Designing a nanobody against a cyanobacterial anti-sigma factor antagonist

How can a loop grip an exposed strand and the helical surface beside it? The strand offers backbone hydrogen bonds, which demand precise alignment, while the nearby side chains mix oily and charged groups. That is the problem posed by this site on an anti-sigma factor antagonist from Cyanobacteriota.

Target sequence: MQLFRLTGLIDAFSEPAFRKVLTKCIEEGPQHLILDLSKIEFIDSSGLGVLVQLAKKVQDGGGTLQIVSNPRVTQTVKLVRLEKFLSLQPDLSTALANIETADSAGK

Starting nanobody: EVKLVESGGGLVQPGGSLRLSCAASGGDFTAYGWGWYRQTPGKQRDLVADISTSGSTNYGDSVKGRFTISRDNTKNTVYLQMNSLKPEDTAVYYCARTDIYYPGRLTFVVLYWGQGTQVTVSS

The predicted pose of the binder on its target:
């Protein structure tokens, strides 16, 4: 399992590096991932697009992506109607439980 | 692929000691920071200790003075020496490799976790 913790701003200045690093980790690492956005102050449309693209990439590879959100990020995702494409969770404990459940079901 | 294997857990009496080991493979061990985290059922994984590439250490408040993290770059191994163990130290202990990136105004931390080793402190 891989955990990614982000703090600050996901915007046009940070998005290219964020996309590159996460894509590499998905391709080369464990297939069960948690993206902890609980401390993110801002995410724009390009950042949301990257999240959806990465979620699809993980799902296509048979893995699981859980996203720990906060009220601001969740509101933004819902405003643009992307919540059905992302597994948003209120905290890390819930995200971990969902990965453990998915892992057990694969047995 | 990075692989982390924790060992050294077990049952120990209060006041006792254990030494946890984390054998790392699948990368350049010296290029990364390392840490130990622990989790009790229904709770988040909490930082126990970490050690940077330069050897600087950091400890959680509840273990400060009792636990010591170290790294052996020749054996690609991270250790956690746990002394004066208390029942509240009962948890699954996870080794983690840490990568940190600072693109723009984003801090981005990647953590790779091992499978965990159980530590139980009881009479």
């Amino acid at each position: 399992m891989q955990l990614f913790r982000l703090t600050g701003l996901i915007d046009a200045f940070s998005e290219p590096a964020f996309r590159k690093v996460l894509t590499k980790c998905i391709e080369e690492g464990p297939q069960h991932l948690i993206l902890d956005l609980s401390k993110i102050e801002f995410i724009d449309s390009s950042g949301l697009g990257v999240l959806v693209q990465l979620a699809k990439k993980v799902q296509d590879g048979g893995g699981t992506l859980q996203i720990v959100s906060n009220p601001r990020v969740t509101q933004t995702v819902k405003l643009v109607r992307l919540e059905k494409f992302l597994s948003l969770q209120p905290d890390l404990s819930t995200a971990l439980a969902n990965i453990e459940t998915a892992d057990s079901a694969g047995k | 692929e990075v692989k982390l294997v924790e060992s050294g857990g077990g049952l120990v009496q209060p006041g006792g000691s254990l030494r946890l080991s984390c054998a790392a493979s699948g990368g350049d061990f010296t290029a990364y920071g390392w840490g130990w985290y622990r989790q009790t059922p229904g709770k988040q994984r909490d930082l126990v200790a970490d050690i940077s590439t330069s050897g600087s250490t950091n400890y959680g408040d509840s273990v400060k003075g009792r636990f010591t993290i170290s790294r052996d770059n020749t054996k690609n191994t991270v250790y956690l020496q746990m002394n004066s163990l208390k029942p509240e130290d009962t948890a699954v202990y996870y080794c983690a490799r840490t990568d940190i990136y600072y693109p723009g105004r984003l801090t981005f931390v990647v953590l790779y976790w091992g499978q965990g080793t159980q530590v139980t402190v009881s009479s």

All structures and outcomes here are computed, not measured, and reflect how a structure prediction model rates each mutant's interface. Numbering runs sequentially along each chain, without an antibody scheme, and residues are the nanobody's unless marked as the target's.

The nanobody lays its third binding loop, CDR3, along the target strand, and every change below lies in that loop. Each mutant is built from, and compared with, the parent sequence, meaning the best design so far.

1. Q: V109 makes a backbone hydrogen bond with target R5. What does V to Y at position 109 do? A: Predicted binding is about the same, so the parent sequence stays. Tyrosine keeps the bond and packs against target R5. Elsewhere, L106 gains contact with target F18 while F108 loses target F4, so the effects may cancel.

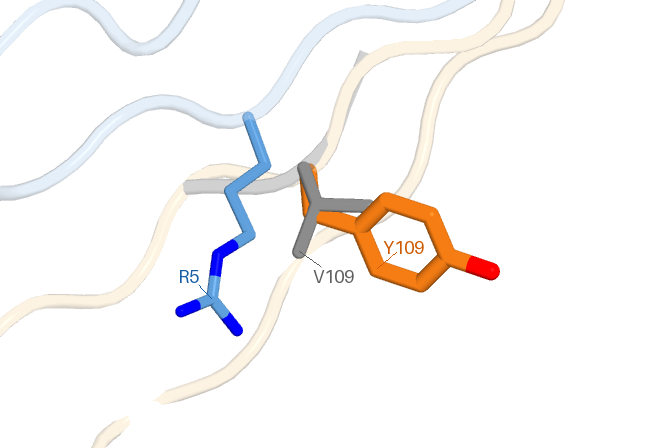
V to Y at position 109 beside target R5, with the old side chain gray, the new one orange and target residues blue. Throughout, dashed lines are the polar contacts of just the one model drawn; the discussion ignores those that don't recur across predictions.

2. Q: L106 nestles among target L6, L9, I10 and S14. What follows from L to E at position 106? A: Predicted binding is weaker, and the model cannot place the mutant reliably. A charge is probably costly to bury among these mostly oily neighbors.

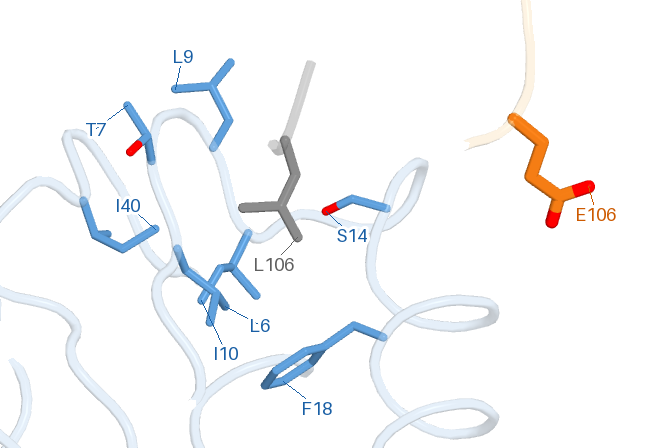
L to E at position 106, overlaid on the parent sequence's pose, among target L6, L9, I10, S14 and F18.

3. Q: F108 touches target F4, L6, F18, V21 and L22, between strand and helix. How does F to I at position 108 fare? A: Predicted binding is stronger, and this mutant becomes the parent sequence. Isoleucine contacts just target L6 and F18. The smaller hydrophobic group may let the loop settle more comfortably, despite touching less.

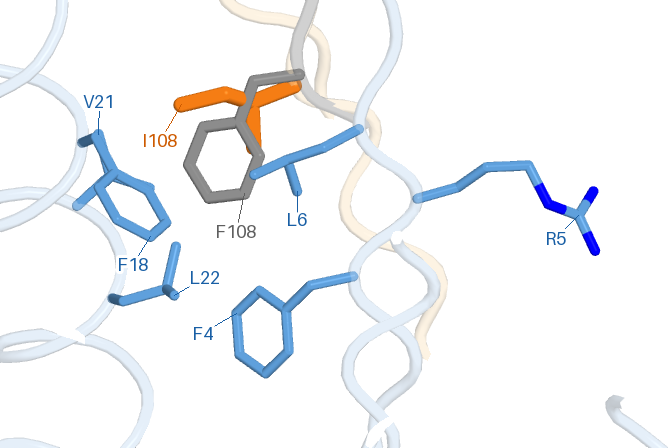
F to I at position 108, with target F4, L6, F18, V21 and L22.

4. Q: P103 rests on target S14 and A17 in the helix. Does P to S at position 103 matter? A: Predicted binding hardly moves, and proline stays. Serine only grazes target F13, S14 and A17, suggesting that the proline ring is dispensable.

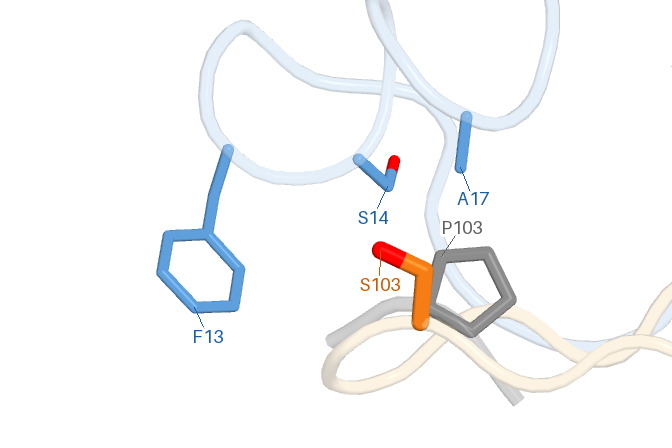
P to S at position 103, near target F13, S14 and A17.

5. Q: R105 pairs its backbone with target L9 and leans against it, while L106 touches target L6, L9, I10, S14 and F18. What about R to K at position 105 with L to Y at position 106? A: Predicted binding is far weaker, with no dependable pose. Lysine preserves the charge, so the bulky, more polar tyrosine is the likelier cause, although neither change is tested alone.

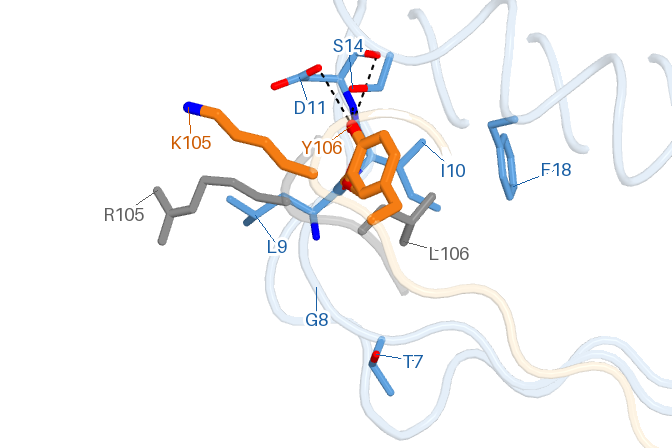
R to K at position 105 and L to Y at position 106, with target L9, I10, D11, S14 and F18.

6. Q: P103 still sits against target S14 and A17. What comes of P to H at position 103? A: The mutant is about level in predicted binding and is not kept. Histidine hydrogen-bonds to the backbone of target F13 and contacts target F13, S14 and A17. L106 loses touch with target I10, perhaps offsetting the gain.

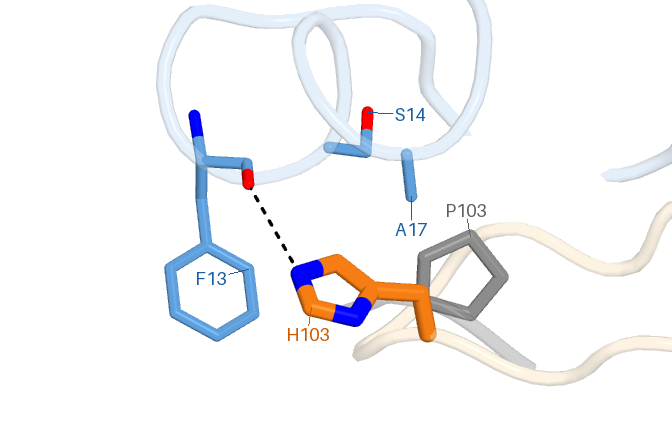
P to H at position 103, near target F13, S14 and A17.

7. Q: L111 lies against target L3 and bonds to its backbone, and Y112 touches target Q2 and P30. What happens with L to G at position 111 and Y to F at position 112? A: Predicted binding is far weaker, and the nanobody's placement becomes uncertain. Glycine removes a side chain and loosens the backbone, plausibly disrupting strand pairing, but the two effects are not separated.

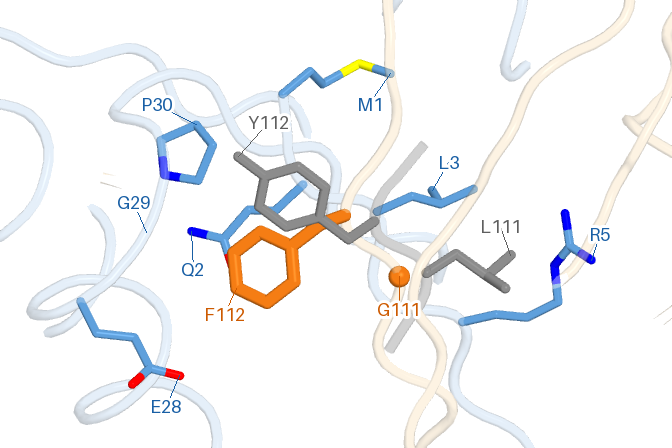
L to G at position 111 and Y to F at position 112, with target Q2, L3, R5 and P30.

8. Q: V109 bonds to the backbone of target R5, and its neighbor is now I108. What does V to Y at position 109 do here? A: Predicted binding is stronger, and the change is carried forward. Tyrosine again adds packing against target R5, and I108 reaches target V21. The same change was neutral beside F108, so its value appears to depend on how its neighbor seats the loop.

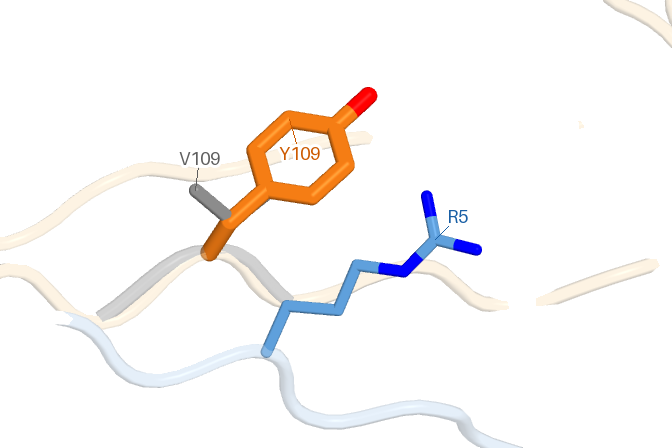
V to Y at position 109, beside target R5.

9. Q: Neither D99 nor I100 touches the target consistently. What is the effect of D to V at position 99 with I to T at position 100? A: Stronger predicted binding makes this the parent sequence. Neither new residue makes lasting target contact, so contacts do not explain the gain. An effect on loop shape is possible.

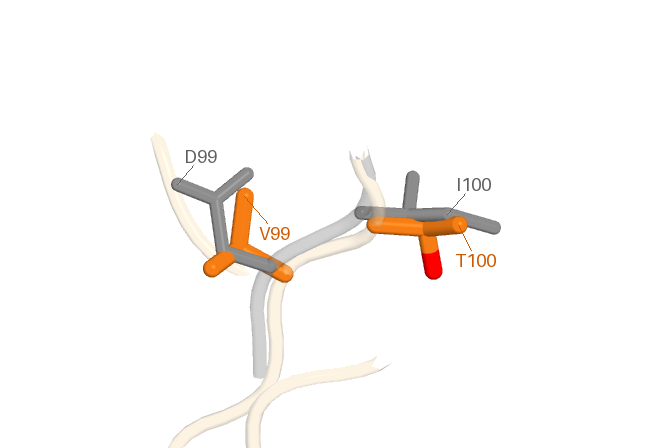
D to V at position 99 and I to T at position 100, with no target residue close enough to draw.

10. Q: L111 retains its backbone bond to target L3, and Y112 meets target Q2 and P30. How do L to W at position 111 and Y to F at position 112 fare? A: Predicted binding is stronger, and both changes join the parent sequence. Tryptophan keeps the bond and lies against target L3 and R5, while phenylalanine preserves tyrosine's contacts. The broad indole ring may supply useful packing, though the credit belongs to the pair.

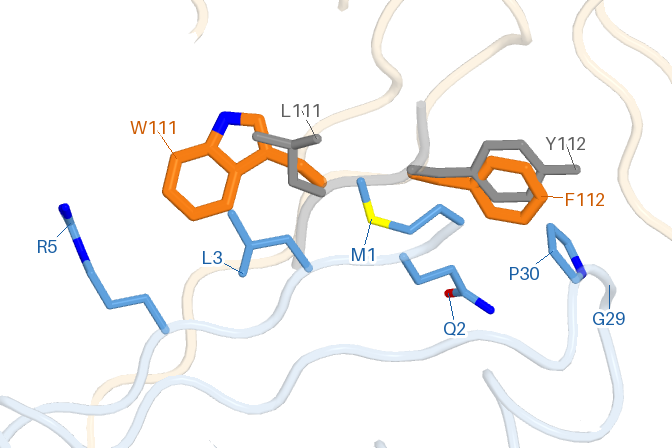
L to W at position 111 and Y to F at position 112, with target Q2, L3, R5 and P30.

11. Q: R97 now forms a salt bridge with target E28, and V110 touches target F4. What follows from R to T at position 97 with V to I at position 110? A: Predicted binding is far weaker. Isoleucine still meets target F4, but the bridge disappears, as do the contacts of V2 with target E28, I108 with target V21 and F112 with target P30. Losing the charge pair probably loosens the wider interface.

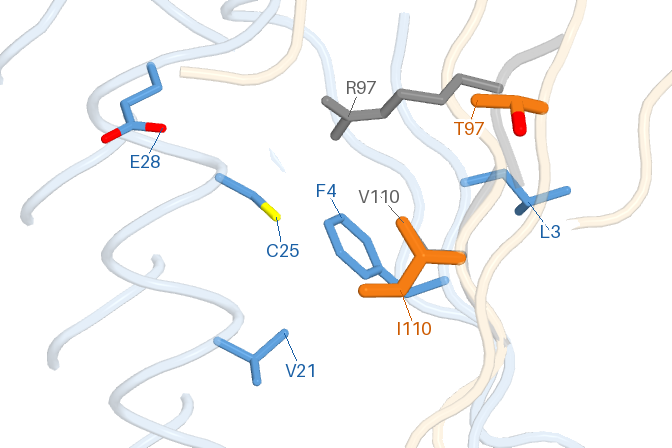
R to T at position 97 and V to I at position 110, with target F4, V21, C25 and E28.

12. Q: G104 has no consistent target partner, and V110 rests on target F4. What about G to F at position 104 with V to I at position 110? A: Predicted binding is essentially unchanged, and neither is kept. Phenylalanine brushes target F13 and S14, isoleucine adds target C25, and L106 loses target L9. Isoleucine seems tolerated, which points to position 97 in the previous mutant.

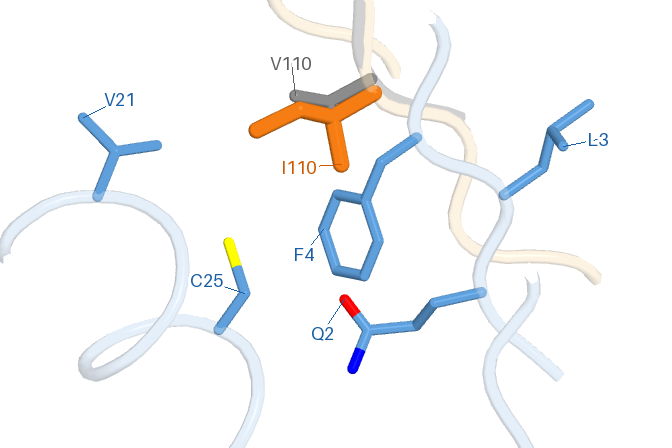
V to I at position 110, with target F4, V21 and C25.

13. Q: R97 pairs with target E28, and L106 sits among target L6, L9, I10, S14 and F18. What do R to Y at position 97 and L to W at position 106 produce? A: Far weaker predicted binding results, without a trustworthy pose. Removing the charge and crowding the leucine's pocket could each contribute.

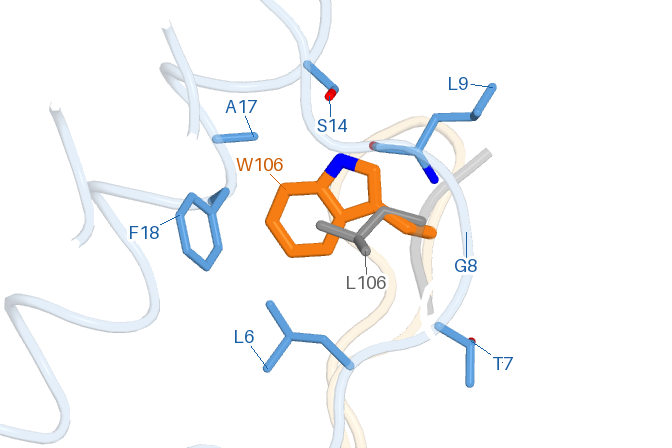
L to W at position 106, with target L6, L9, S14 and F18.

14. Q: R105 contacts target L9, and W111 covers target L3 and R5, each also making a backbone bond. What happens with R to L at position 105 and W to S at position 111? A: Predicted binding is far weaker. Both backbone bonds survive and leucine still touches target L9, but serine loses tryptophan's packing and I108 leaves target V21. The missing ring is the likelier cause, though the changes are not isolated.

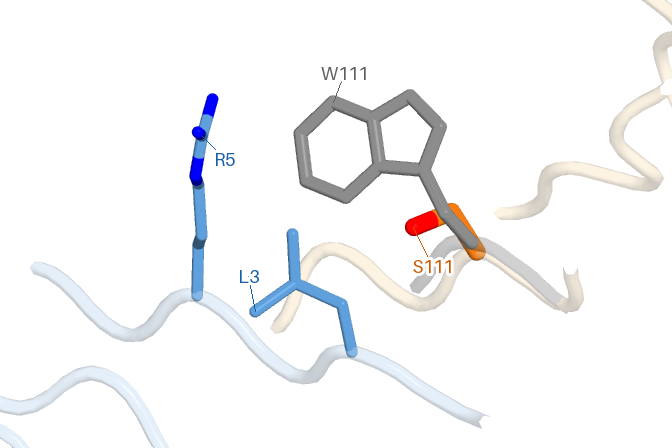
W to S at position 111, with target L3 and R5.

15. Q: P103 touches target A17, and I108 meets target L6, F18 and V21. How does P to N at position 103 fare alongside I to S at position 108? A: The mutant is weaker in predicted binding. Asparagine contacts target S14 and A17, and R105 gains a salt bridge to target D11, but serine only skims target R5 and L6. Lost hydrophobic packing probably outweighs the additions.

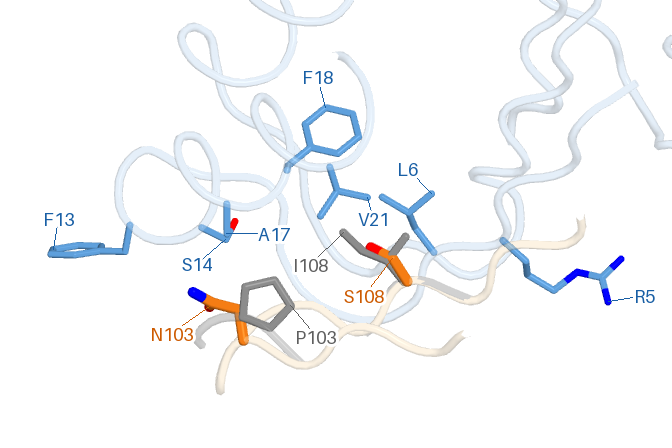
P to N at position 103 and I to S at position 108, with target L6, S14, A17, F18 and V21.

16. Q: I108 lies against target L6, F18 and V21. What does I to N at position 108 do alone? A: Predicted binding becomes far weaker. Asparagine gives up those partners and touches target F4 instead. It is close to isoleucine in size, so its polar amide is probably what suits this oily patch poorly.

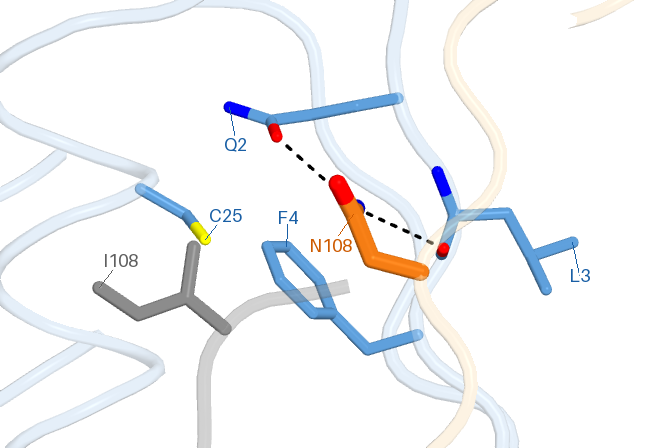
I to N at position 108, with the old binder overlaid on the new pose, near target Q2, L3, F4 and C25.

17. Q: R97 makes its salt bridge with target E28. What comes of R to N at position 97? A: Predicted binding is far weaker. Asparagine finds no stable partner, and framework residue V2 loses both its backbone bond and its packing with target E28. This single change supports the idea that the long, positive arginine anchors this end of the interface.

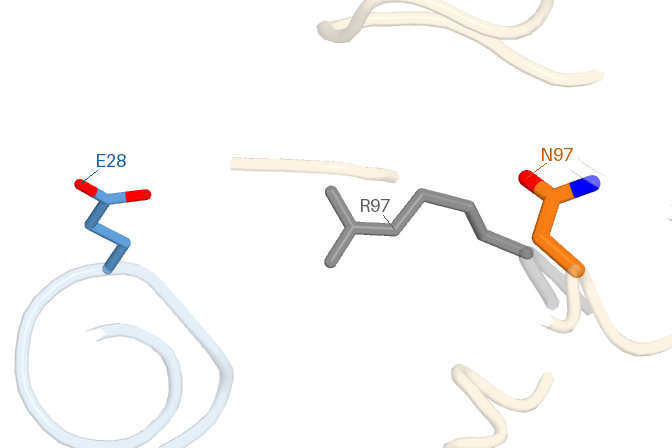
R to N at position 97, with target E28.

18. Q: P103 rests against target A17. Does P to A at position 103 make a difference? A: Predicted binding holds steady, and the parent sequence stands. Alanine touches target S14 instead. As with serine and histidine, the position appears permissive.

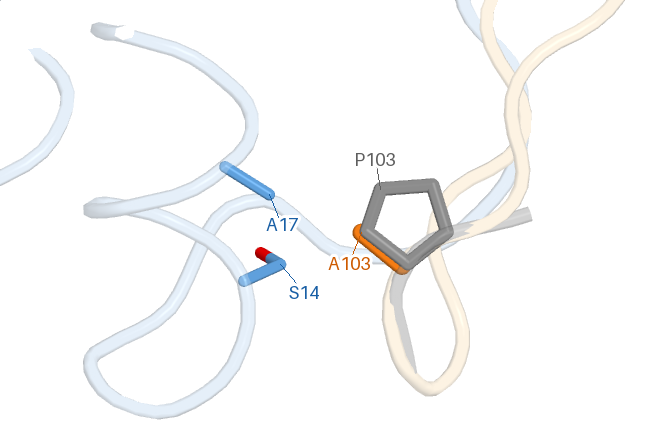
P to A at position 103, with target S14 and A17.

19. Q: Y109 lies along target R5 and bonds to its backbone. What is the effect of Y to F at position 109? A: Predicted binding is about equal, and tyrosine stays. Phenylalanine keeps both interactions, suggesting that the ring matters more than the hydroxyl.

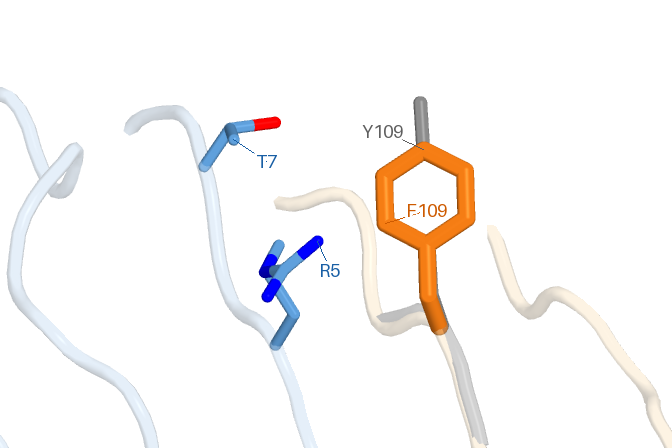
Y to F at position 109, with target R5 and T7.

The best design overall is mutant 10, with far stronger predicted binding than the start. It carries V99, T100, I108, Y109, W111 and F112.

Final sequence: EVKLVESGGGLVQPGGSLRLSCAASGGDFTAYGWGWYRQTPGKQRDLVADISTSGSTNYGDSVKGRFTISRDNTKNTVYLQMNSLKPEDTAVYYCARTVTYYPGRLTIYVWFWGQGTQVTVSS

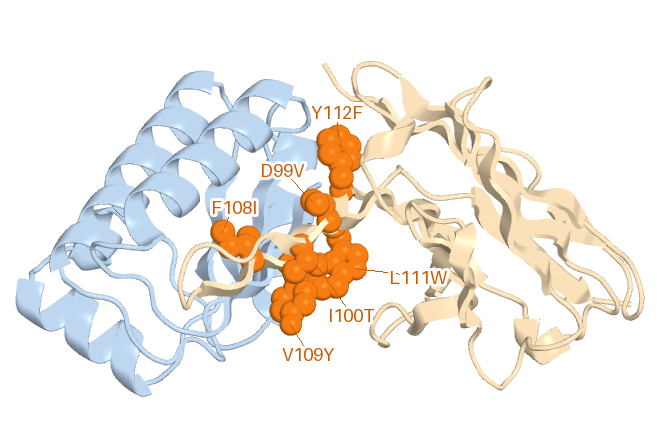
The whole final complex, with the target pale blue, the binder pale orange and side chains that differ from the start as orange spheres.

The predictions favor a CDR3 that pairs like an extra strand, with backbone bonds from positions 105, 107, 109 and 111 to target L9, T7, R5 and L3. Between strand and helix, they favor medium-sized aliphatic side chains, leucine at 106 and isoleucine at 108. Target R5 suits an aromatic ring at 109 once I108 is present, and target E28 calls for arginine at 97. W111 with F112, and V99 with T100, are favored as pairs, while position 103 accepts varied side chains.

For strong predicted binding, avoid charge at 106, polar residues at 108 and the loss of R97. Large rings at 106 and very small residues at 111 also look unfavorable, though that evidence comes from paired changes.